# Fitting a minibinder to a MarR family regulator

The target was a MarR family transcriptional regulator from Bacillota, possibly just one domain of it: MKTQKDTVFLDLFQVIGLKLKKRADESIKELGLNAQQGKMIRYIYENQENNLIQKDLADRFHLRGASITSILQGLEQKGFIERKIPANNERQKNIYVLPKAIELIEAFSDSFQKVEDEIVQALTEEEKRILEGMLNKINERL

The starting design was a 94-residue minibinder: HLISIEEAIEEVLAFFLENMQVDLDSSFLNRAINRLEDQGFDPDEIRRVFRSAIQALRDRRGRRSEIFRLYAEFILDYFNDLGEDLGWPPVELD

Folding the sequences together gives this model.
Amino acid sequence: MKTQKDTVFLDLFQVIGLKLKKRADESIKELGLNAQQGKMIRYIYENQENNLIQKDLADRFHLRGASITSILQGLEQKGFIERKIPANNERQKNIYVLPKAIELIEAFSDSFQKVEDEIVQALTEEEKRILEGMLNKINERL
Amino acid sequence: HLISIEEAIEEVLAFFLENMQVDLDSSFLNRAINRLEDQGFDPDEIRRVFRSAIQALRDRRGRRSEIFRLYAEFILDYFNDLGEDLGWPPVELD
Repeated sequence: MKTQKDTVFLDLFQVIGLKLKKRADESIKELGLNAQQGKMIRYIYENQENNLIQKDLADRFHLRGASITSILQGLEQKGFIERKIPANNERQKNIYVLPKAIELIEAFSDSFQKVEDEIVQALTEEEKRILEGMLNKINERL
Repeated sequence: HLISIEEAIEEVLAFFLENMQVDLDSSFLNRAINRLEDQGFDPDEIRRVFRSAIQALRDRRGRRSEIFRLYAEFILDYFNDLGEDLGWPPVELD
């Protein structure tokens, strides 16, 4: 049983990390999206200047044709994206985010601040300073 | 089918355990679904396989049981979110 206590901190970091991810995903869900949709919208925003097409998304997210088509149709109907034939008359539609999606990306930052506030809410100001110091010390040694 | 339902459940559970700390997003789950489709499983069978594998993950005991439960809940939520996008009924654990 000696090995049980050798991983106390690793286990705590892992459990806390999973709980924080769950809270972040719940915050995204309150905005009307699941976590996959949020990741896809961010990816489109970051790559739309590079002639992004449906196949690029299918490859990036490991989605088959019917699945990616269904997801993109849903995002388009919700007003998050548009698909346009480029002005140079290419046969494939390029994919772009709409302003509603940009507002959503900004809301993700606000949601992460709320998660941050929840982490520290259980701690006194002194405990916050001590914890931050300990975490920085660990981070610098890794 | 190229493998049995029971074999598919064991493969998906093994896949969850192998990927628990590497990839917490949808891409590894999409790969597992694609593999089941390649083996001839339809959406209802895929839902049954995933439900059983997620249940088995959640029911694991020992020192890491809280981690297994949290990860199973993450996978369940993602699978049902993807299923909603695809028109699949949600799965529920016991």

The site included a target helix bearing Gln14, Val15, Leu18 and several lysines, a polar stretch from Asn34 to Lys39, and the region from Phe61 to Arg64. The binder met it mainly with its second and fourth helices, helped by loops. All structures and binding effects described here were predicted, not measured.

Each variant was built on the working design, the best so far, and compared with it.

## 1. L24P and D25E

This pair of loop mutations was predicted to be neutral. Binder Leu24 had rested against target Leu18 and Lys21, whereas proline only grazed Lys21. Glutamate at 25 did not keep the aspartate's salt bridge to target Lys39. Those contacts seemed dispensable, and the starting design stayed.

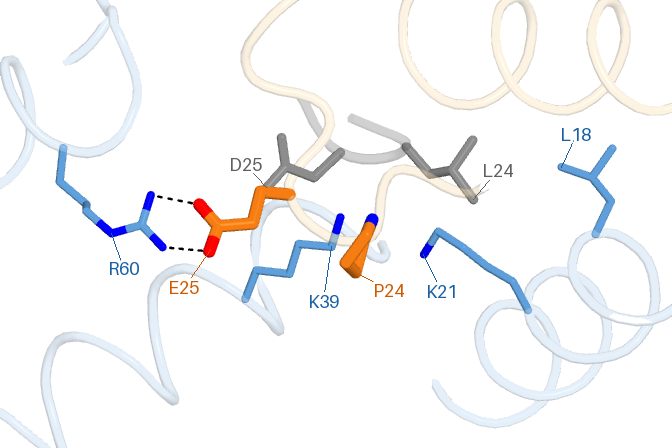
Binder mutations L24P and D25E with target Leu18, Lys21, Lys39 and Arg60; old side chains are gray, new ones orange and target residues blue. Dashes in these pictures mark polar contacts in a single prediction; the text follows the consensus of the predictions, so the two can differ.

## 2. L24I

Isoleucine at the same loop position made no real difference to predicted binding. It gave up leucine's packing and merely brushed target Lys21 and Lys39. Elsewhere, binder Ser26 gained a hydrogen bond to target Gln36, perhaps in compensation.

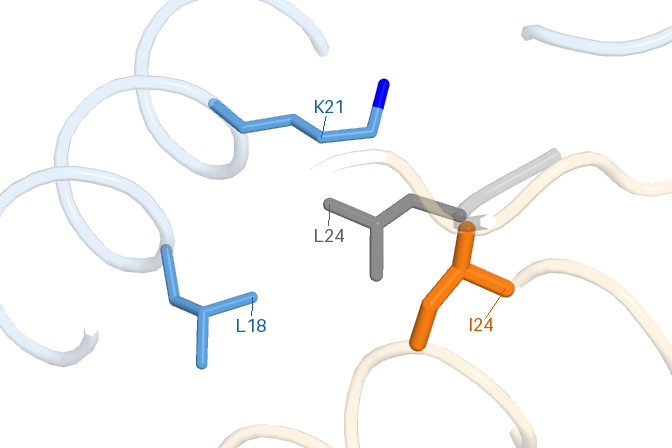
L24I beside target Leu18 and Lys21.

## 3. R31F and D85N

By the model, this variant was about as likely to bind as the working design. In helix 2, phenylalanine made less contact with target His62 than arginine had. In helix 4, Asn85 still hydrogen-bonded to target Asn34 and lay against Ile71, but traded bonds with Gln37 and Ser70 for one with Gln36. These polar neighbors apparently accepted an amide as well as an acid.

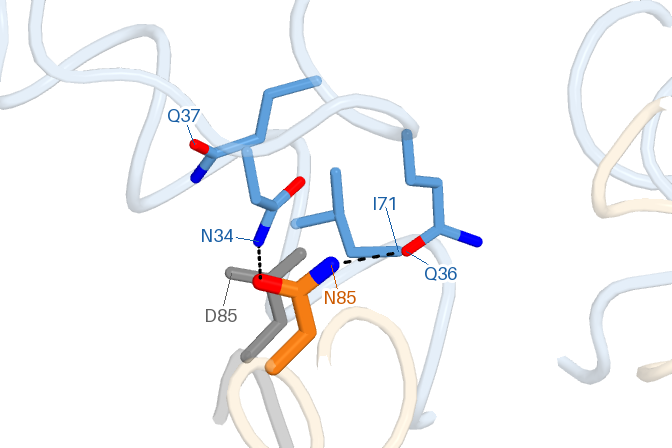
D85N among target Asn34, Gln36, Gln37 and Ile71.

## 4. R63D

Reversing this loop charge was predicted to be neutral. Binder Arg63 had formed a salt bridge with target Asp11, while aspartate only skimmed Gln4. Water competes well for exposed charges, which may explain why losing the bridge cost so little.

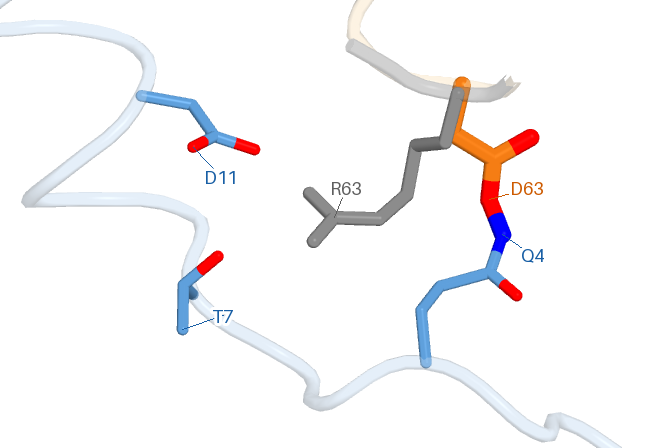
R63D with target Gln4, Thr7 and Asp11.

## 5. E37F and L86M

Together, these mutations left predicted binding essentially unchanged. In helix 2, Phe37 replaced a salt bridge to target Arg64 with packing against it, something an aromatic ring can do well with arginine. In helix 4, methionine lay against target Ser67 just as leucine had.

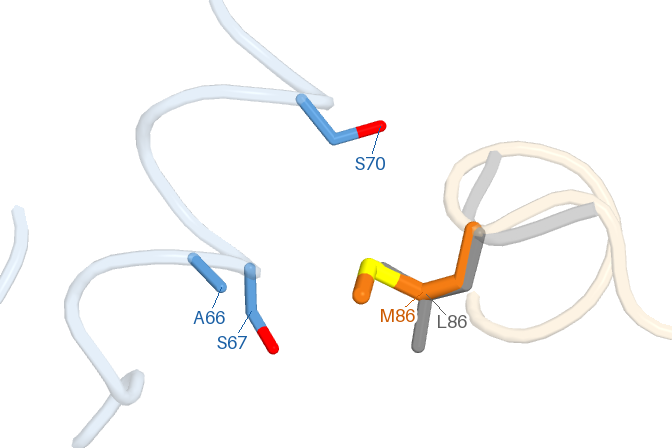
L86M near target Ala66, Ser67 and Ser70.

## 6. L24A and L82I

This combination was predicted to improve binding. Alanine withdrew from target Leu18 and hardly reached Lys21. In helix 4, Leu82 had only grazed target Gln36 and Ile71, and isoleucine kept just the touch on Gln36.

The new contacts were elsewhere. Binder Asn30 hydrogen-bonded to target Gln36, and binder Tyr78 bonded to target Asp25 and settled against Ala35, although binder Asp85 lost its bond to target Ser70. The binder may have seated itself a little differently, but neither mutation could be credited alone. Both were carried into the new working design.

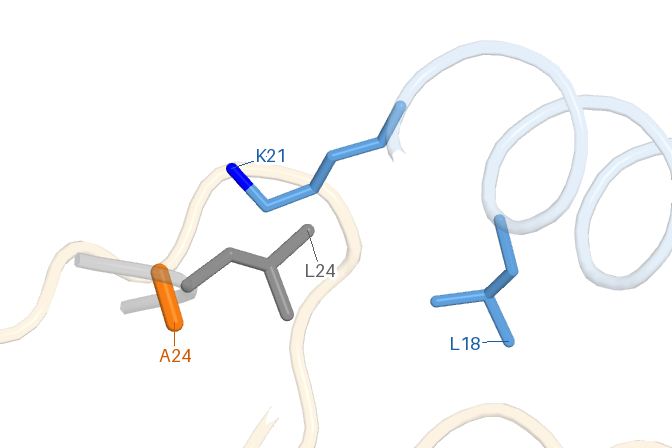
L24A beside target Leu18 and Lys21.

## 7. I67R and Y71F

The model treated these helix 4 mutations as neutral. Ile67 had covered target Asp11, Gln14 and Val15; arginine engaged only Gln14, adding a hydrogen bond there. Phe71 sat more closely against target Leu18 than tyrosine had. Nonpolar contact lost in one place may have been recovered in the other.

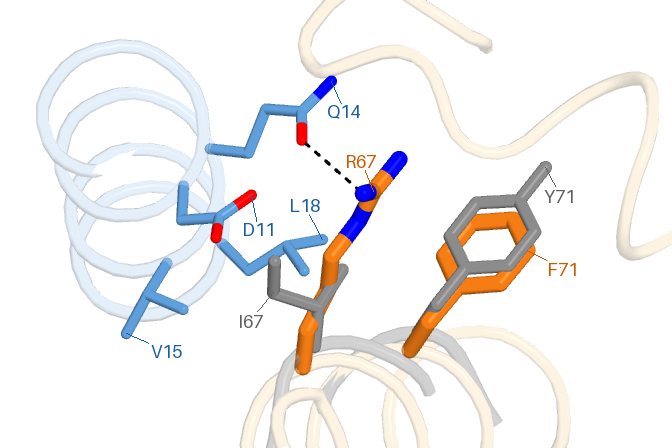
I67R and Y71F facing target Asp11, Gln14, Val15 and Leu18.

## 8. N30Q and R31Y

These helix 2 mutations were predicted to impair binding. Asn30 had hydrogen-bonded to target Gln36 and the backbone of Phe61. Glutamine, one methylene longer, stayed against target His62 and Leu63 but made neither bond. Tyr31 leaned on His62 as arginine had.

Hydrogen bonds demand precise geometry, so position 30 was the likelier cause, especially as an aromatic at 31 had been tolerated in variant 3. Neither mutation was tested alone, however, and both were dropped.

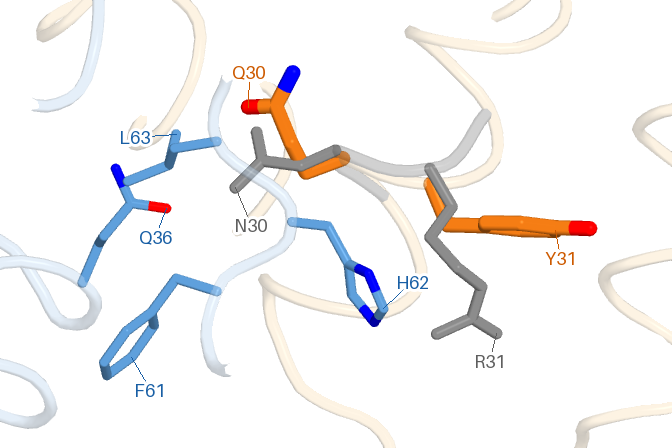
N30Q and R31Y with target Gln36, Phe61, His62 and Leu63.

## 9. Y71F and L86R

Predicted binding held steady with this helix 4 pair. This time Phe71 only brushed target Leu18, like the tyrosine before it. Arg86 grazed target Ser67, as leucine had, along with Leu63. Such light contact probably left room for quite different chemistry at 86.

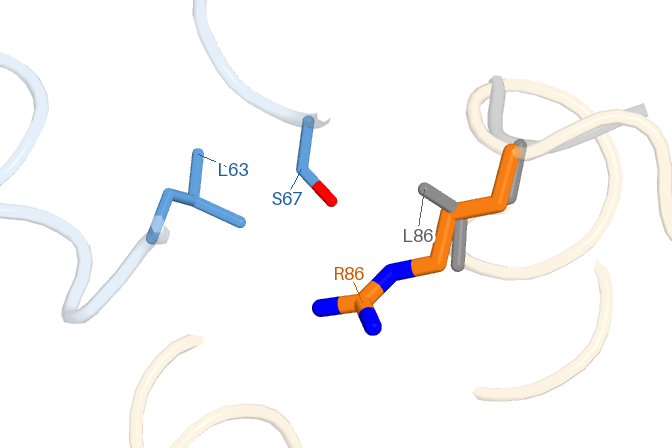
L86R near target Leu63 and Ser67.

## 10. R63L and E73D

This variant was neither more nor less likely to bind, by the model. In the loop, leucine exchanged arginine's polar links to target Thr7 and Asp11 for packing on Gln4. In helix 4, the shorter Asp73 lost glutamate's salt bridge to target Lys22. Neither charge pair appeared essential.

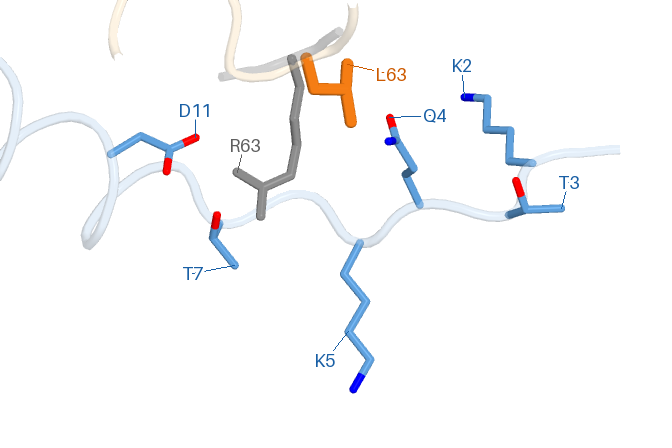
R63L with target Lys2, Thr3, Gln4, Lys5, Thr7 and Asp11.

## 11. S27E

Glutamate at this helix 2 position was predicted to be neutral. It kept serine's contact with target Phe61, reached His62 and formed a salt bridge with Arg60. But binder Asp25 lost its own bridge to Arg60, so one acid may simply have relieved another. The bridge from binder Glu73 to target Lys22 also disappeared.

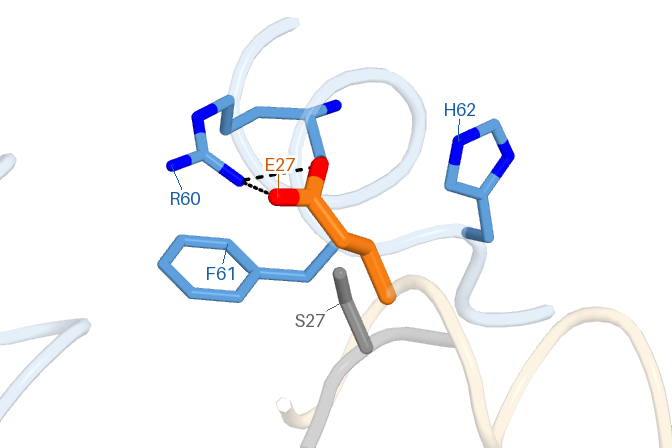
S27E beside target Arg60, Phe61 and His62.

## 12. F74D

This helix 4 mutation was predicted to be beneficial. Phenylalanine had lain across target Leu18, Lys21 and Lys22. Aspartate stayed against Lys21 and formed a salt bridge with it, despite sitting near the like charge of target Asp25. Binder Tyr78 lost its hydrogen bond to that aspartate but gained packing on target Gln36 and Lys39.

This highly charged patch may prefer a side chain capable of polar interactions to a purely hydrocarbon ring, and the changes around Tyr78 may also have helped. F74D joined the working design.

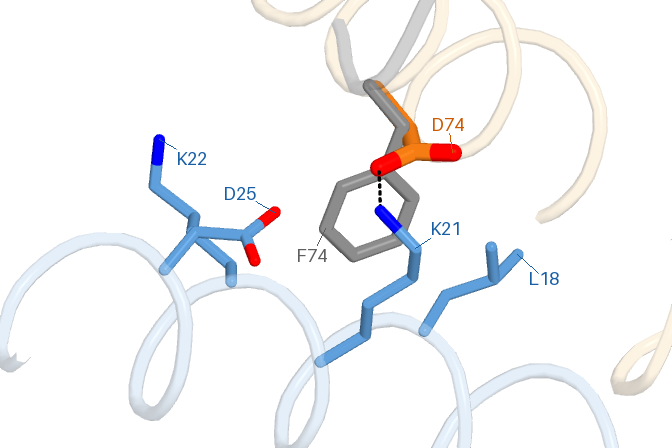
F74D facing target Leu18, Lys21, Lys22 and Asp25.

## 13. L86V

Valine near the end of helix 4 had no appreciable effect on predicted binding. It packed against target Ser67, which leucine had only skimmed. As with methionine and arginine earlier, the side chain here seemed to matter little.

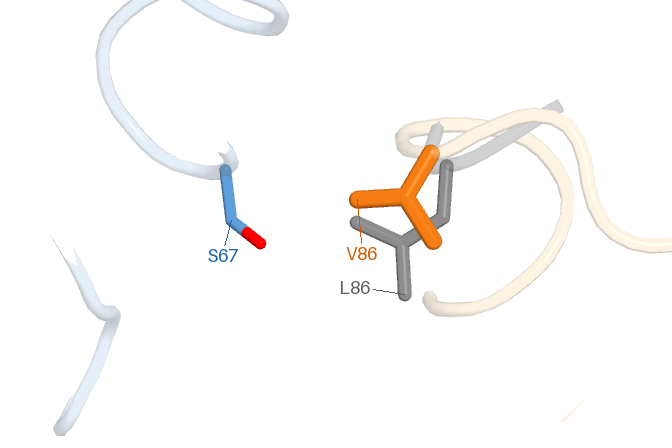
L86V next to target Ser67.

## 14. R58K and Y78N

The prediction for this pair was neutral. Position 58, in helix 3, made no lasting target contact with either side chain. In helix 4, Tyr78 had rested on target Ala35, Gln36 and Lys39, while asparagine merely brushed Lys21, Asp25 and Ala35. New hydrogen bonds, including one from binder Ser26 to target Lys21, may have offset the loss, but the ring was apparently not required.

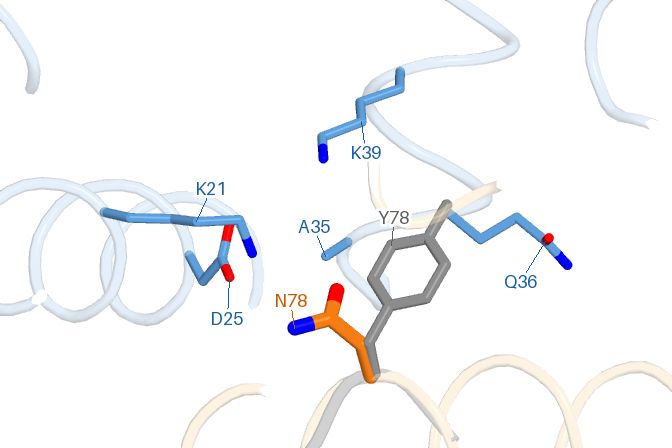
Y78N with target Lys21, Asp25, Ala35, Gln36 and Lys39.

## 15. D85M

With methionine here in helix 4, the design was about equally likely to bind, by the model. Aspartate's hydrogen bonds to target Asn34, Gln36 and Gln37 vanished, while packing on Gln37 and Ile71 remained. Binder Asn30 also lost its bond to target Gln36. Packing may have been enough at 85, since aspartate, asparagine and methionine all contacted target Ile71.

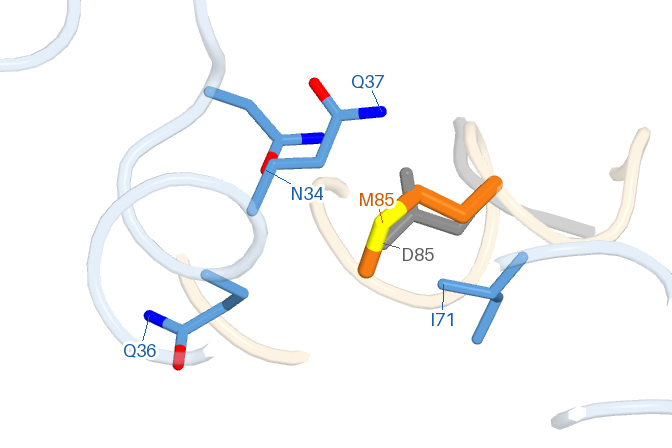
D85M among target Asn34, Gln36, Gln37 and Ile71.

## 16. D81F

Phenylalanine at this helix 4 position was predicted to be deleterious. Asp81 had formed a salt bridge with target Lys29, along with hydrogen bonds to Asn34 and the backbone of Ala35. The ring lay against Asn34 and Ala35 without any of those bonds. It probably covered polar groups while offering them no partner, and Asp81 was retained.

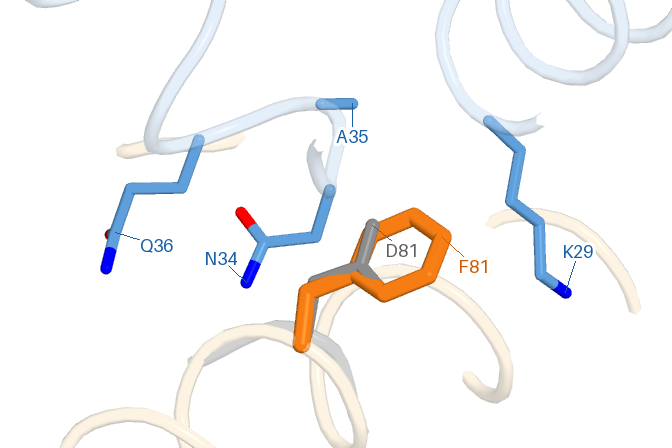
D81F with target Lys29, Asn34, Ala35 and Gln36.

## 17. E18F and D74W

These mutations were predicted to be neutral overall. Position 18, in helix 1, had no stable target contact before or after. Trp74 stayed against target Lys21 and lost the salt bridge, but hydrogen-bonded to target Asp25, replacing a like-charge encounter. Binder Asp23 took up a bridge to Lys21. Tryptophan's ring NH, which phenylalanine lacks, may explain why it could stand in for aspartate.

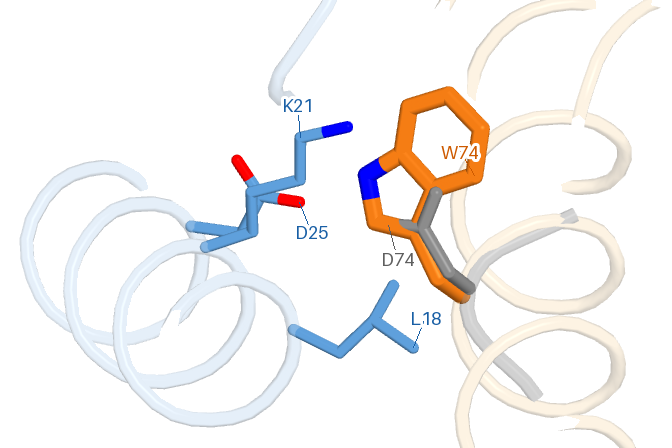
D74W facing target Leu18, Lys21 and Asp25.

## The resulting design

The best design was variant 12, carrying L24A, L82I and F74D. It was predicted to be far more likely to bind than the starting design, with a confidently modelled interface.

Its sequence was: HLISIEEAIEEVLAFFLENMQVDADSSFLNRAINRLEDQGFDPDEIRRVFRSAIQALRDRRGRRSEIFRLYAEDILDYFNDIGEDLGWPPVELD

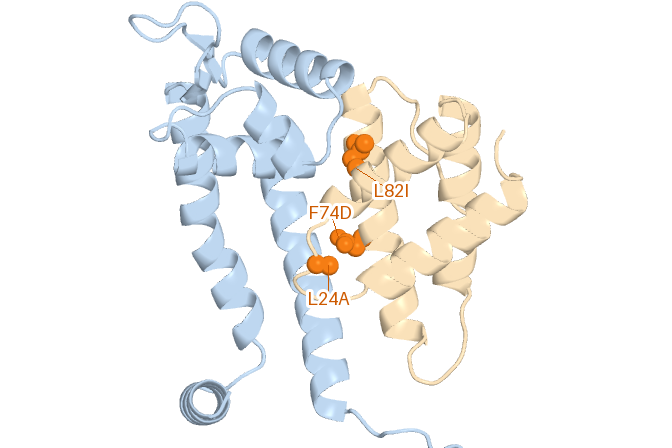
The whole final complex, with the target in pale blue, the binder in pale orange and side chains that differ from the start as orange spheres.

## What this target wants

The predictions favored short polar side chains where the target exposed its backbone: binder Asp81 by target Lys29, Asn34 and Ala35, and probably binder Asn30 by target Phe61. At binder position 74, they favored a polar partner for target Lys21 or Asp25, with aspartate ahead of phenylalanine and tryptophan apparently comparable to aspartate. Ala24 and Ile82 were favored as a pair.

Binder Ile67, Leu70 and Tyr71 supplied the nonpolar contact around target Val15 and Leu18, while binder Glu37 and Asp38 paired with target Arg64. Of these, Leu70 and Asp38 were never varied. Binder positions 63, 78, 85 and 86 tolerated very different side chains, so a visible contact was not necessarily an important one.

The changes to avoid, by the model, were phenylalanine at 81, a return to phenylalanine at 74, and glutamine at 30 combined with tyrosine at 31.